Side-chain changes in a minibinder against a multi-ubiquitin domain-containing protein

The target is a multi-ubiquitin domain-containing protein from Bradyrhizobium.

Target sequence: MSEAGKIDVKVRYPEDDDKLHDHKVHRDETLGSFKSRVLVAFGLTEGVDEKGELITFGLFHEHKALKEPETLGSVAGDADELHLKLERQRHYFFYKKHEIRSATPTATGARIKAMIKAVDPDFDLSHTLIEEGHGHGEDKVIEDGQIVSLKVDSAHPVKHFFSKPPTNFGAR

Starting minibinder sequence: QFFQFTESQREFYYQQIIELLKQMGFSPEDIEQAKEEMDYFTVAELVMLYMELEAEVEKRRAAQ

The predicted pose of the binder on its target:
């Protein structure tokens, strides 16, 4: 049973043996505010870890990421109980066999090339960066000024890059 | 390094990012799309995105 104006929210954290925490939450509390309290309850923090990788956490409802400014009441509607998943989010990509961690959630194509060269000194910065397609998807050219998300979670598969020599003309 | 980010910082960094996008010449349409995407960002991600964009704006200014 819930108190007036409150919702019972059960948060599961799969990365720590599916531990479950119960919370009573006002309907007008935002998802971002609630998540901050959840992280304290699980003993978790967001930020750049000892390996230089940005680690964050997202709340999911029925396999969909939740918007941070939304309220618990908006997500619950008329329900007085919610089940949410807390998911750890990494920020990294692959170039060949190299797993390359990022301290930032995004990077430009030029920055990605620089990160690759730091682990593969033979990498040619003048080459065209290509993001491998997933499944039947096509490969994508990544321009030096293009901003690319590096977030990895259940809704964002890890990106794989490779490179090719630049074209001789018309690359604009 | 692990840092504790608060929700009170969210609005500040959200607005700073939008201003940086304007300075970088993004269209109003692209900025509206970025706002929608940023609603899914954690405070930590917003702080890190801000730092990346601030550095890029500084780099562009220094190159002029």
């Amino acid at each position: 049973m819930s108190e007036a104006g409150k919702i019972d929210v059960k948060v599961r954290y799969p990365e720590d043996d599916d531990k479950l925490h119960d919370h009573k939450v006002h309907r007008d509390e935002t998802l971002g505010s609630f998540k901050s309290r959840v992280l304290v309850a699980f003993g978790l923090t967001e930020g750049v870890d000892e390996k230089g990788e940005l680690i964050t956490f997202g709340l999911f409802h029925e396999h969909k990421a939740l918007k941070e400014p939304e309220t618990l009441g908006s997500v619950a509607g008329d329900a007085d109980e919610l089940h949410l998943k807390l998911e750890r989010q990494r920020h990294y990509f692959f170039y060949k066999k190299h797993e390359i961690r990022s301290a930032t959630p995004t990077a430009t194509g030029a920055r990605i090339k620089a990160m690759i060269k730091a682990v593969d000194p033979d990498f040619d910065l003048s080459h065209t960066l290509i993001e491998e397609g997933h499944g039947h998807g096509e490969d994508k050219v990544i321009e030096d000024g293009q901003i690319v998300s590096l977030k990895v979670d259940s809704a964002h598969p890890v990106k794989h890059f490779f490179s090719k020599p630049p074209t001789n003309f018309g690359a604009r | 390094q692990f840092f504790q980010f608060t929700e009170s910082q969210r609005e500040f960094y959200y607005q700073q990012i939008i201003e940086l996008l304007k300075q970088m010449g993004f269209s109003p349409e692209d900025i509206e799309q970025a706002k929608e995407e940023m609603d899914y960002f954690t405070v930590a991600e917003l702080v890190m995105l801000y730092m990346e964009l601030e550095a890029e704006v500084e780099k562009r200014r220094a190159a002029q």

All structures and binding effects described here are computed predictions that only experiments could confirm.

The first mutant, T6Y in the binder's first helix, is expected to enhance affinity. T6 has no lasting contact with the target, whereas the longer tyrosine lies against target G32, S33 and S36 and forms a hydrogen bond to target E68. Binder F3 also gains contact with target E29, and binder E7 hydrogen-bonds to target T30. The ring probably bridges a gap that threonine cannot span. T6Y enters the baseline, the design on which further mutations are made and against which they are compared.

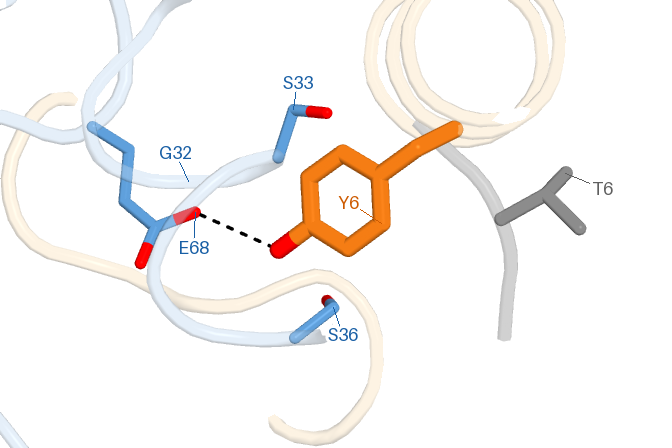
T6Y beside target G32, S33, S36 and E68, with the old binder laid onto the new pose, the old side chain gray, the new one orange and target residues blue. The close-ups each come from a single predicted structure, whose polar contacts are dashed; the text goes by what most predictions agree on, which may be fewer bonds.

T42V, in the loop between the binder's second and third helices, is predicted to weaken binding greatly. T42 rests against target K35, E46 and E68, but with valine the binder cannot be placed reliably on the target. Valine is about the size of threonine, with a methyl group in place of the hydroxyl, so the likely problem is lost polarity among charged neighbours. The baseline keeps T42.

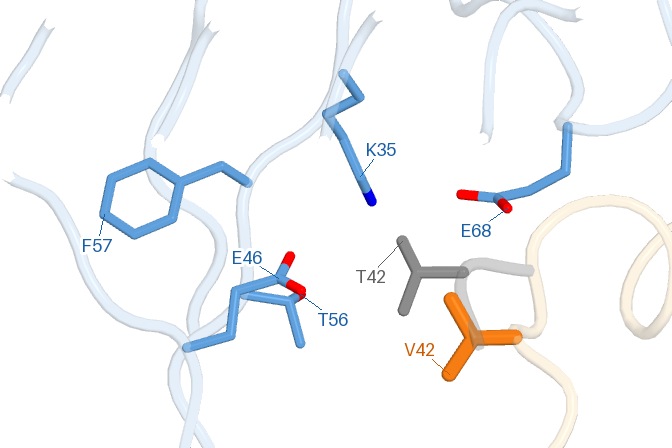
T42V with target K35, E46, T56, F57 and E68.

Y40D, in the binder's second helix, ranks far lower. The tyrosine covers target A65, L66 and K67 and has a backbone hydrogen bond to target K151, while the mutant yields no dependable model of the complex. A short, charged aspartate presumably cannot replace the broad surface of the ring. Y40 stays.

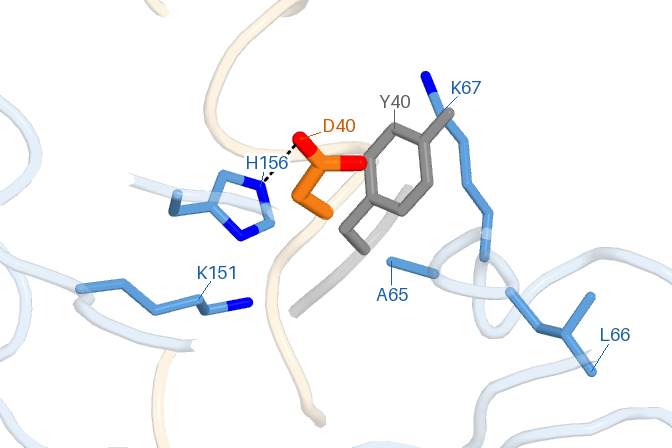
Y40D with target A65, L66, K67, K151 and H156.

The double mutant E7L and T42R, altering the binder's first helix and the loop before its third, underperforms severely in silico. No convincing bound arrangement emerges. Leucine cannot make the side-chain hydrogen bond to target T30, and arginine brings bulk and positive charge close to target K35, albeit with acidic E46 and E68 nearby. This mutant alone cannot apportion the loss, and neither mutation is kept.

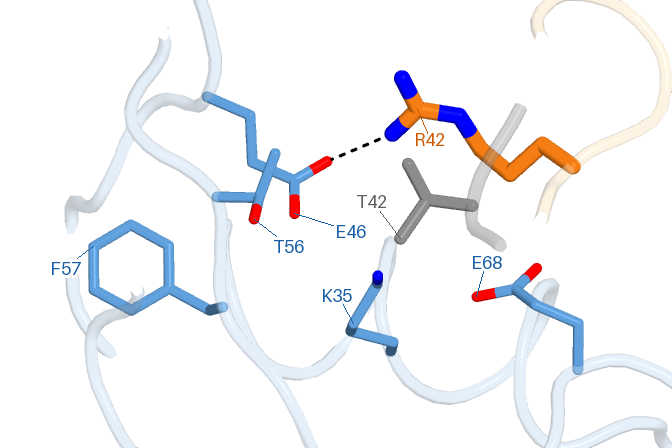
T42R with target K35, E46, T56, F57 and E68.

With E45H, in the binder's third helix, predicted binding is much weaker. E45 touches target T56 and P105, hydrogen-bonds to H91 and forms a salt bridge with K151. Histidine leaves the binder's position uncertain, plausibly because a mostly neutral ring is a poor partner for that lysine. The baseline is unchanged.

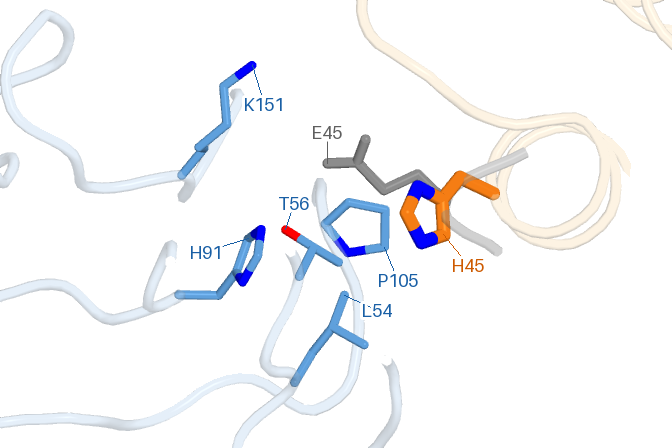
E45H with target L54, T56, H91, P105 and K151.

F41A, in the binder loop next to T42, is expected to reduce affinity. The phenyl ring sits against target P105 and T106, whereas alanine only grazes target E68. Binder Y6 also loses target S33 and S36, and binder R10 loses its salt bridge to E68. New contacts, including a salt bridge from binder D39 to target K67, apparently fail to compensate. The ring may help set the orientation of the whole binder, and it is retained.

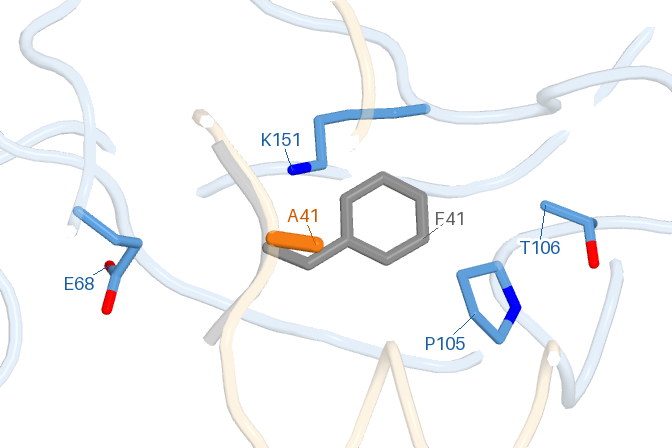
F41A with target E68, P105, T106 and K151.

E7W, in the binder's first helix, ranks lower. Tryptophan gives up the hydrogen bond to target T30 and leans on target P69 instead. Elsewhere, binder F41, T42 and E52 lose contact with target P105, E68 and T104, respectively, suggesting that the large ring shifts the binder's seating. The mutation is dropped.

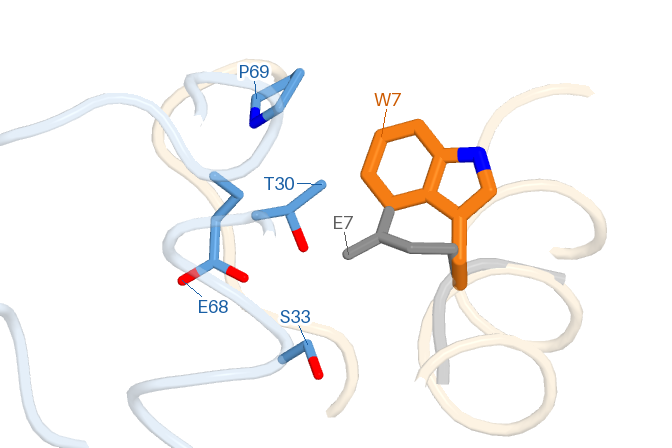
E7W with target T30, S33, E68 and P69.

E7L on its own is predicted to weaken binding. Leucine finds no consistent partner to replace target T30. Binder Y6 parts from target S36, binder T42 parts from target K35, and the salt bridge between binder R10 and target E68 disappears. The polar link to T30 thus seems to steady nearby contacts, and the baseline keeps E7. Because this loss is milder than that of E7L with T42R, the arginine probably adds harm in that pair.

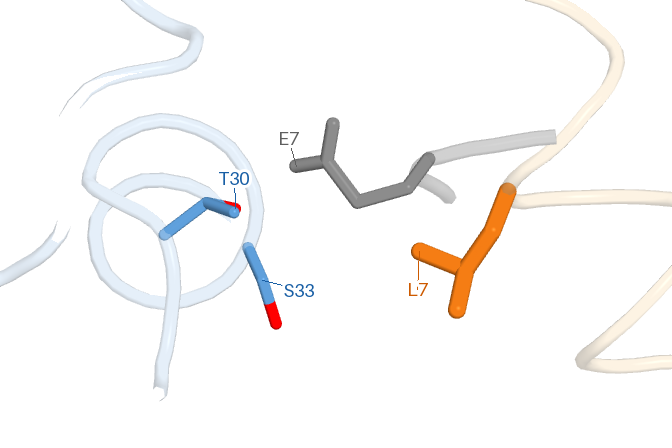
E7L with target T30 and S33.

Combining E7F in the binder's first helix with Y40V in its second is expected to reduce affinity sharply. The modelled complex is too uncertain to show new contacts. Phenylalanine lacks a polar group for target T30, and valine offers much less surface than tyrosine to target A65, L66 and K67. Either or both could be responsible, and neither is carried forward.

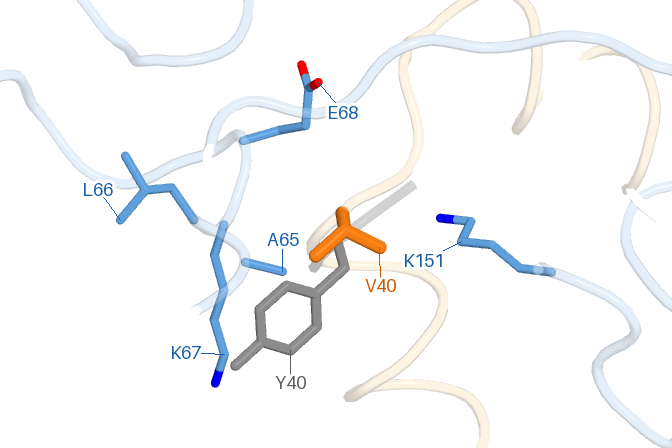
Y40V with target A65, L66, K67, E68 and K151.

M48T, in the binder's third helix, underperforms in silico. Methionine presses against target P105, while threonine merely brushes target L54, A103, T104 and P105. This largely nonpolar patch seems to need a long, flexible side chain to reach it, and threonine is also less suited to a helix. M48 remains.

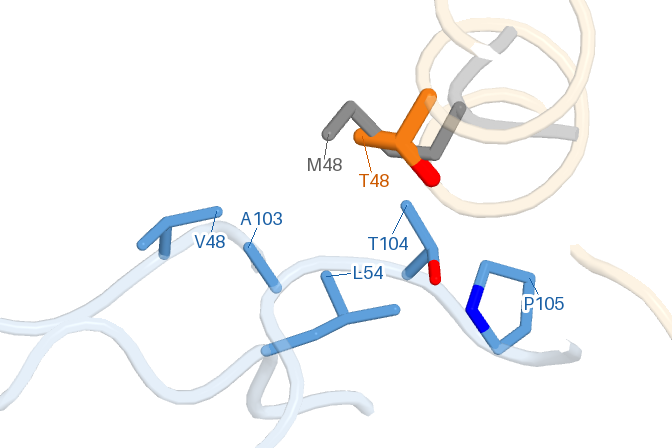
M48T with target V48, L54, A103, T104 and P105.

E45D, in the same helix, is predicted to strengthen binding greatly. Aspartate keeps the salt bridge to target K151 and the contact with P105, though in this model it gives up T56 and the hydrogen bond to H91. Meanwhile binder F41 reaches target K151, and binder M48 reaches target A103 and T104. The shorter acid may let the surfaces draw closer while preserving the charge pair that histidine could not be expected to supply. E45D joins T6Y in the baseline.

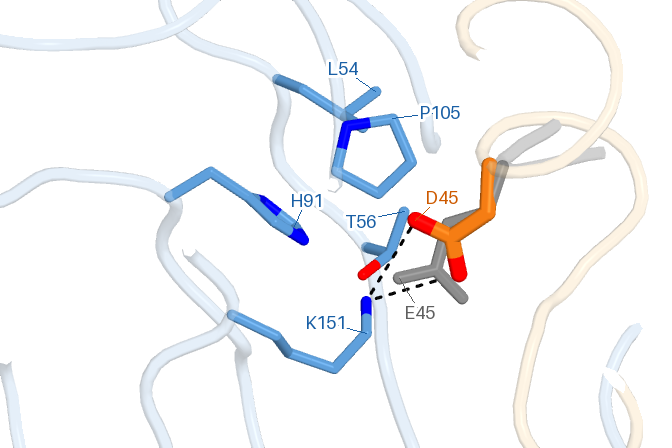
E45D with target L54, T56, H91, P105 and K151.

Y6S with R10T, both in the binder's first helix, ranks far lower. In the baseline both residues engage target E68, Y6 through a hydrogen bond and R10 through a salt bridge, and the ring also covers target G32, S33 and S36. The mutant has no well-defined binding mode. Its shorter side chains probably fall short of these partners, although their separate effects are unresolved. Both mutations are discarded.

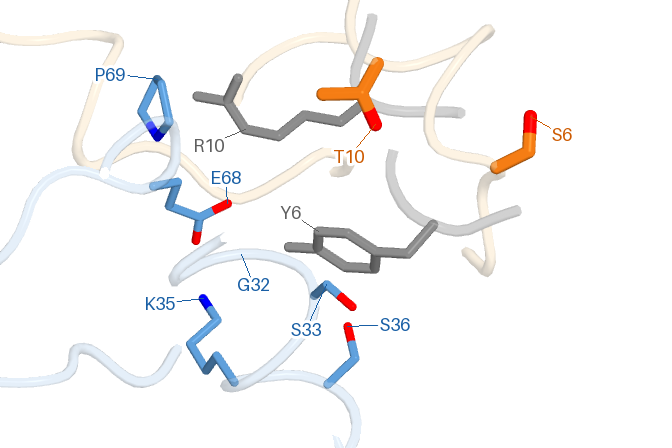
Y6S and R10T with target G32, S33, K35, S36, E68 and P69.

Predicted binding is much weaker for E7Q, also in the first helix. Glutamate hydrogen-bonds to target T30, whereas the glutamine mutant cannot be positioned with any certainty. Glutamine has a similar shape and can also form hydrogen bonds, so the negative charge may matter, but the contacts do not explain so large a loss. The baseline stands.

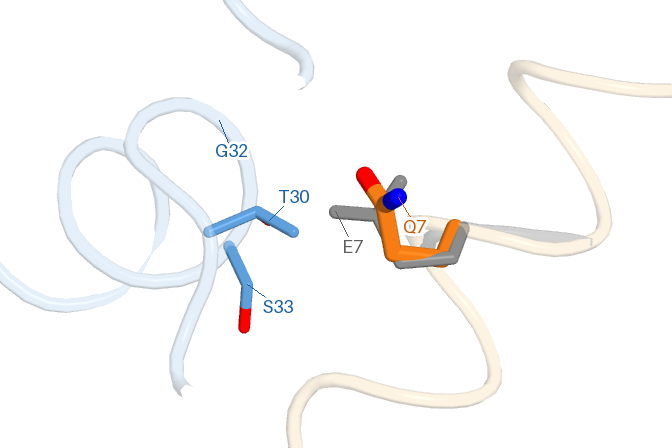
E7Q with target T30, G32 and S33, the mutant laid onto the earlier design's pose.

M48N, in the binder's third helix, is expected to reduce affinity markedly. In the current baseline, methionine nestles among target V48, L54, A103 and T104, and with asparagine no reliable complex is predicted. As with threonine, a shorter and more polar side chain appears ill-suited to this patch. M48 is kept.

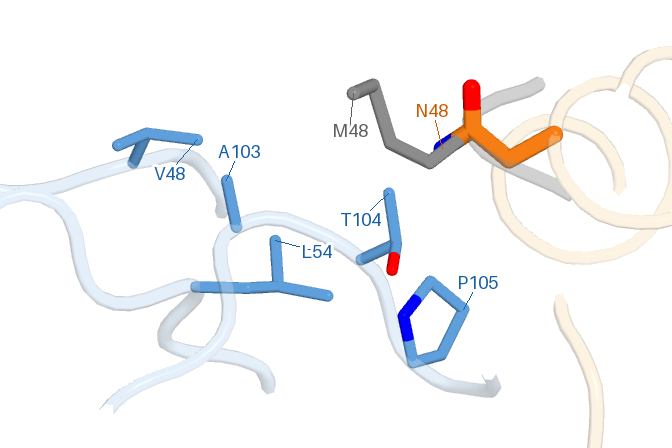
M48N with target V48, L54, A103, T104 and P105.

E7D in the binder's first helix, together with T42S in the loop before its third, outperforms the baseline in silico. D7 preserves both the negative charge and the hydrogen bond to target T30. Where T42 simply touched target E46 and E68, S42 hydrogen-bonds to E46, and binder F3 gains contact with target S33. Each mutation trims a side chain while keeping its functional group, which may allow a closer fit, but neither can be credited separately. Both enter the baseline.

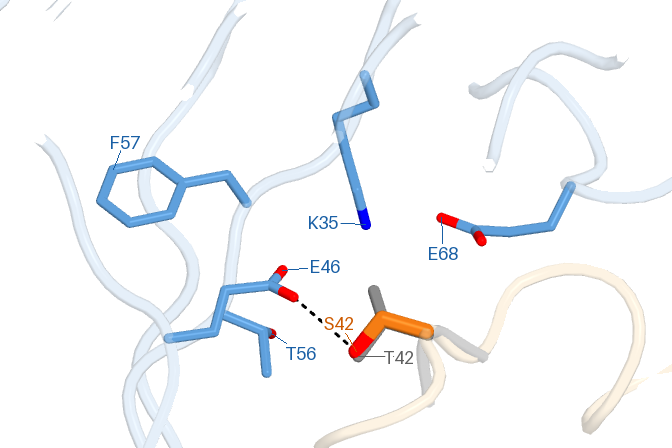
T42S with target K35, E46, T56, F57 and E68.

Y6S in the binder's first helix, paired with A44V in its third, is predicted to weaken binding. Serine retains only a glancing contact with target S36, losing G32, S33 and the hydrogen bond to E68. Binder F3 also loses target E29, and binder R10 loses its salt bridge to E68. Valine touches target E46 just as alanine does, so the missing ring is the likelier cause, though it is not tested alone. Neither mutation is adopted.

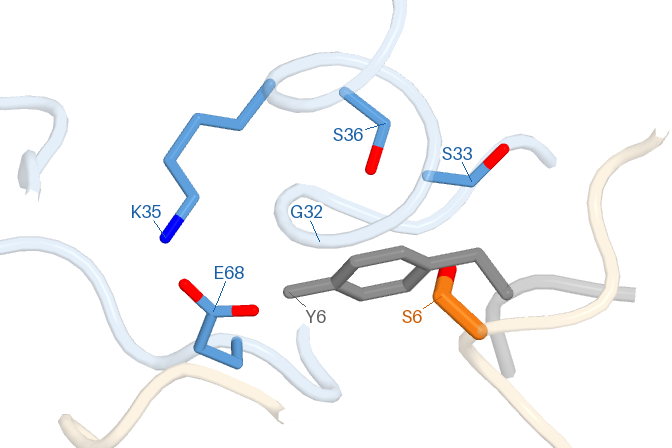
Y6S with target G32, S33, K35, S36 and E68.

The best design overall carries T6Y, E7D, T42S and E45D. It ranks far higher than the starting design, and its interface is predicted with confidence.

Final sequence: QFFQFYDSQREFYYQQIIELLKQMGFSPEDIEQAKEEMDYFSVADLVMLYMELEAEVEKRRAAQ

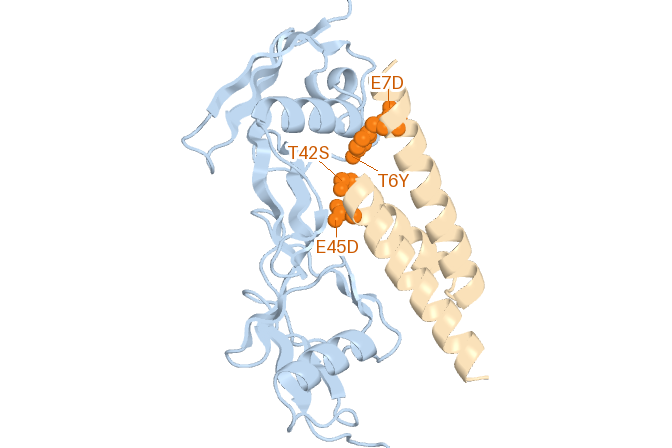
The whole final complex, with the target pale blue, the binder pale orange and the side chains that differ from the start as orange spheres.

Against this target, the predictions favor a first helix with tyrosine at position 6 to cover target G32, S33 and S36 and bond to E68, which binder R10 also holds through a salt bridge. They favor an acid at position 7, facing target T30. In the middle of the binder, aromatic Y40 lies along target A65 to K67, aromatic F41 meets target P105, T106 and K151, and a small hydroxyl side chain at position 42 suits target E46. In the third helix, the preferred residues are aspartate at position 45, paired with target K151, and a long nonpolar methionine at position 48, reaching target V48, L54, A103 and T104.

The predictions argue against replacing the binder's rings at positions 6, 40 and 41 with small side chains, removing the negative charge at 7 or 45, placing a nonpolar or bulky residue at 42, or putting a short polar residue at 48. At the polar contacts, shortening a side chain is favored only in mutants that keep its acid or hydroxyl group.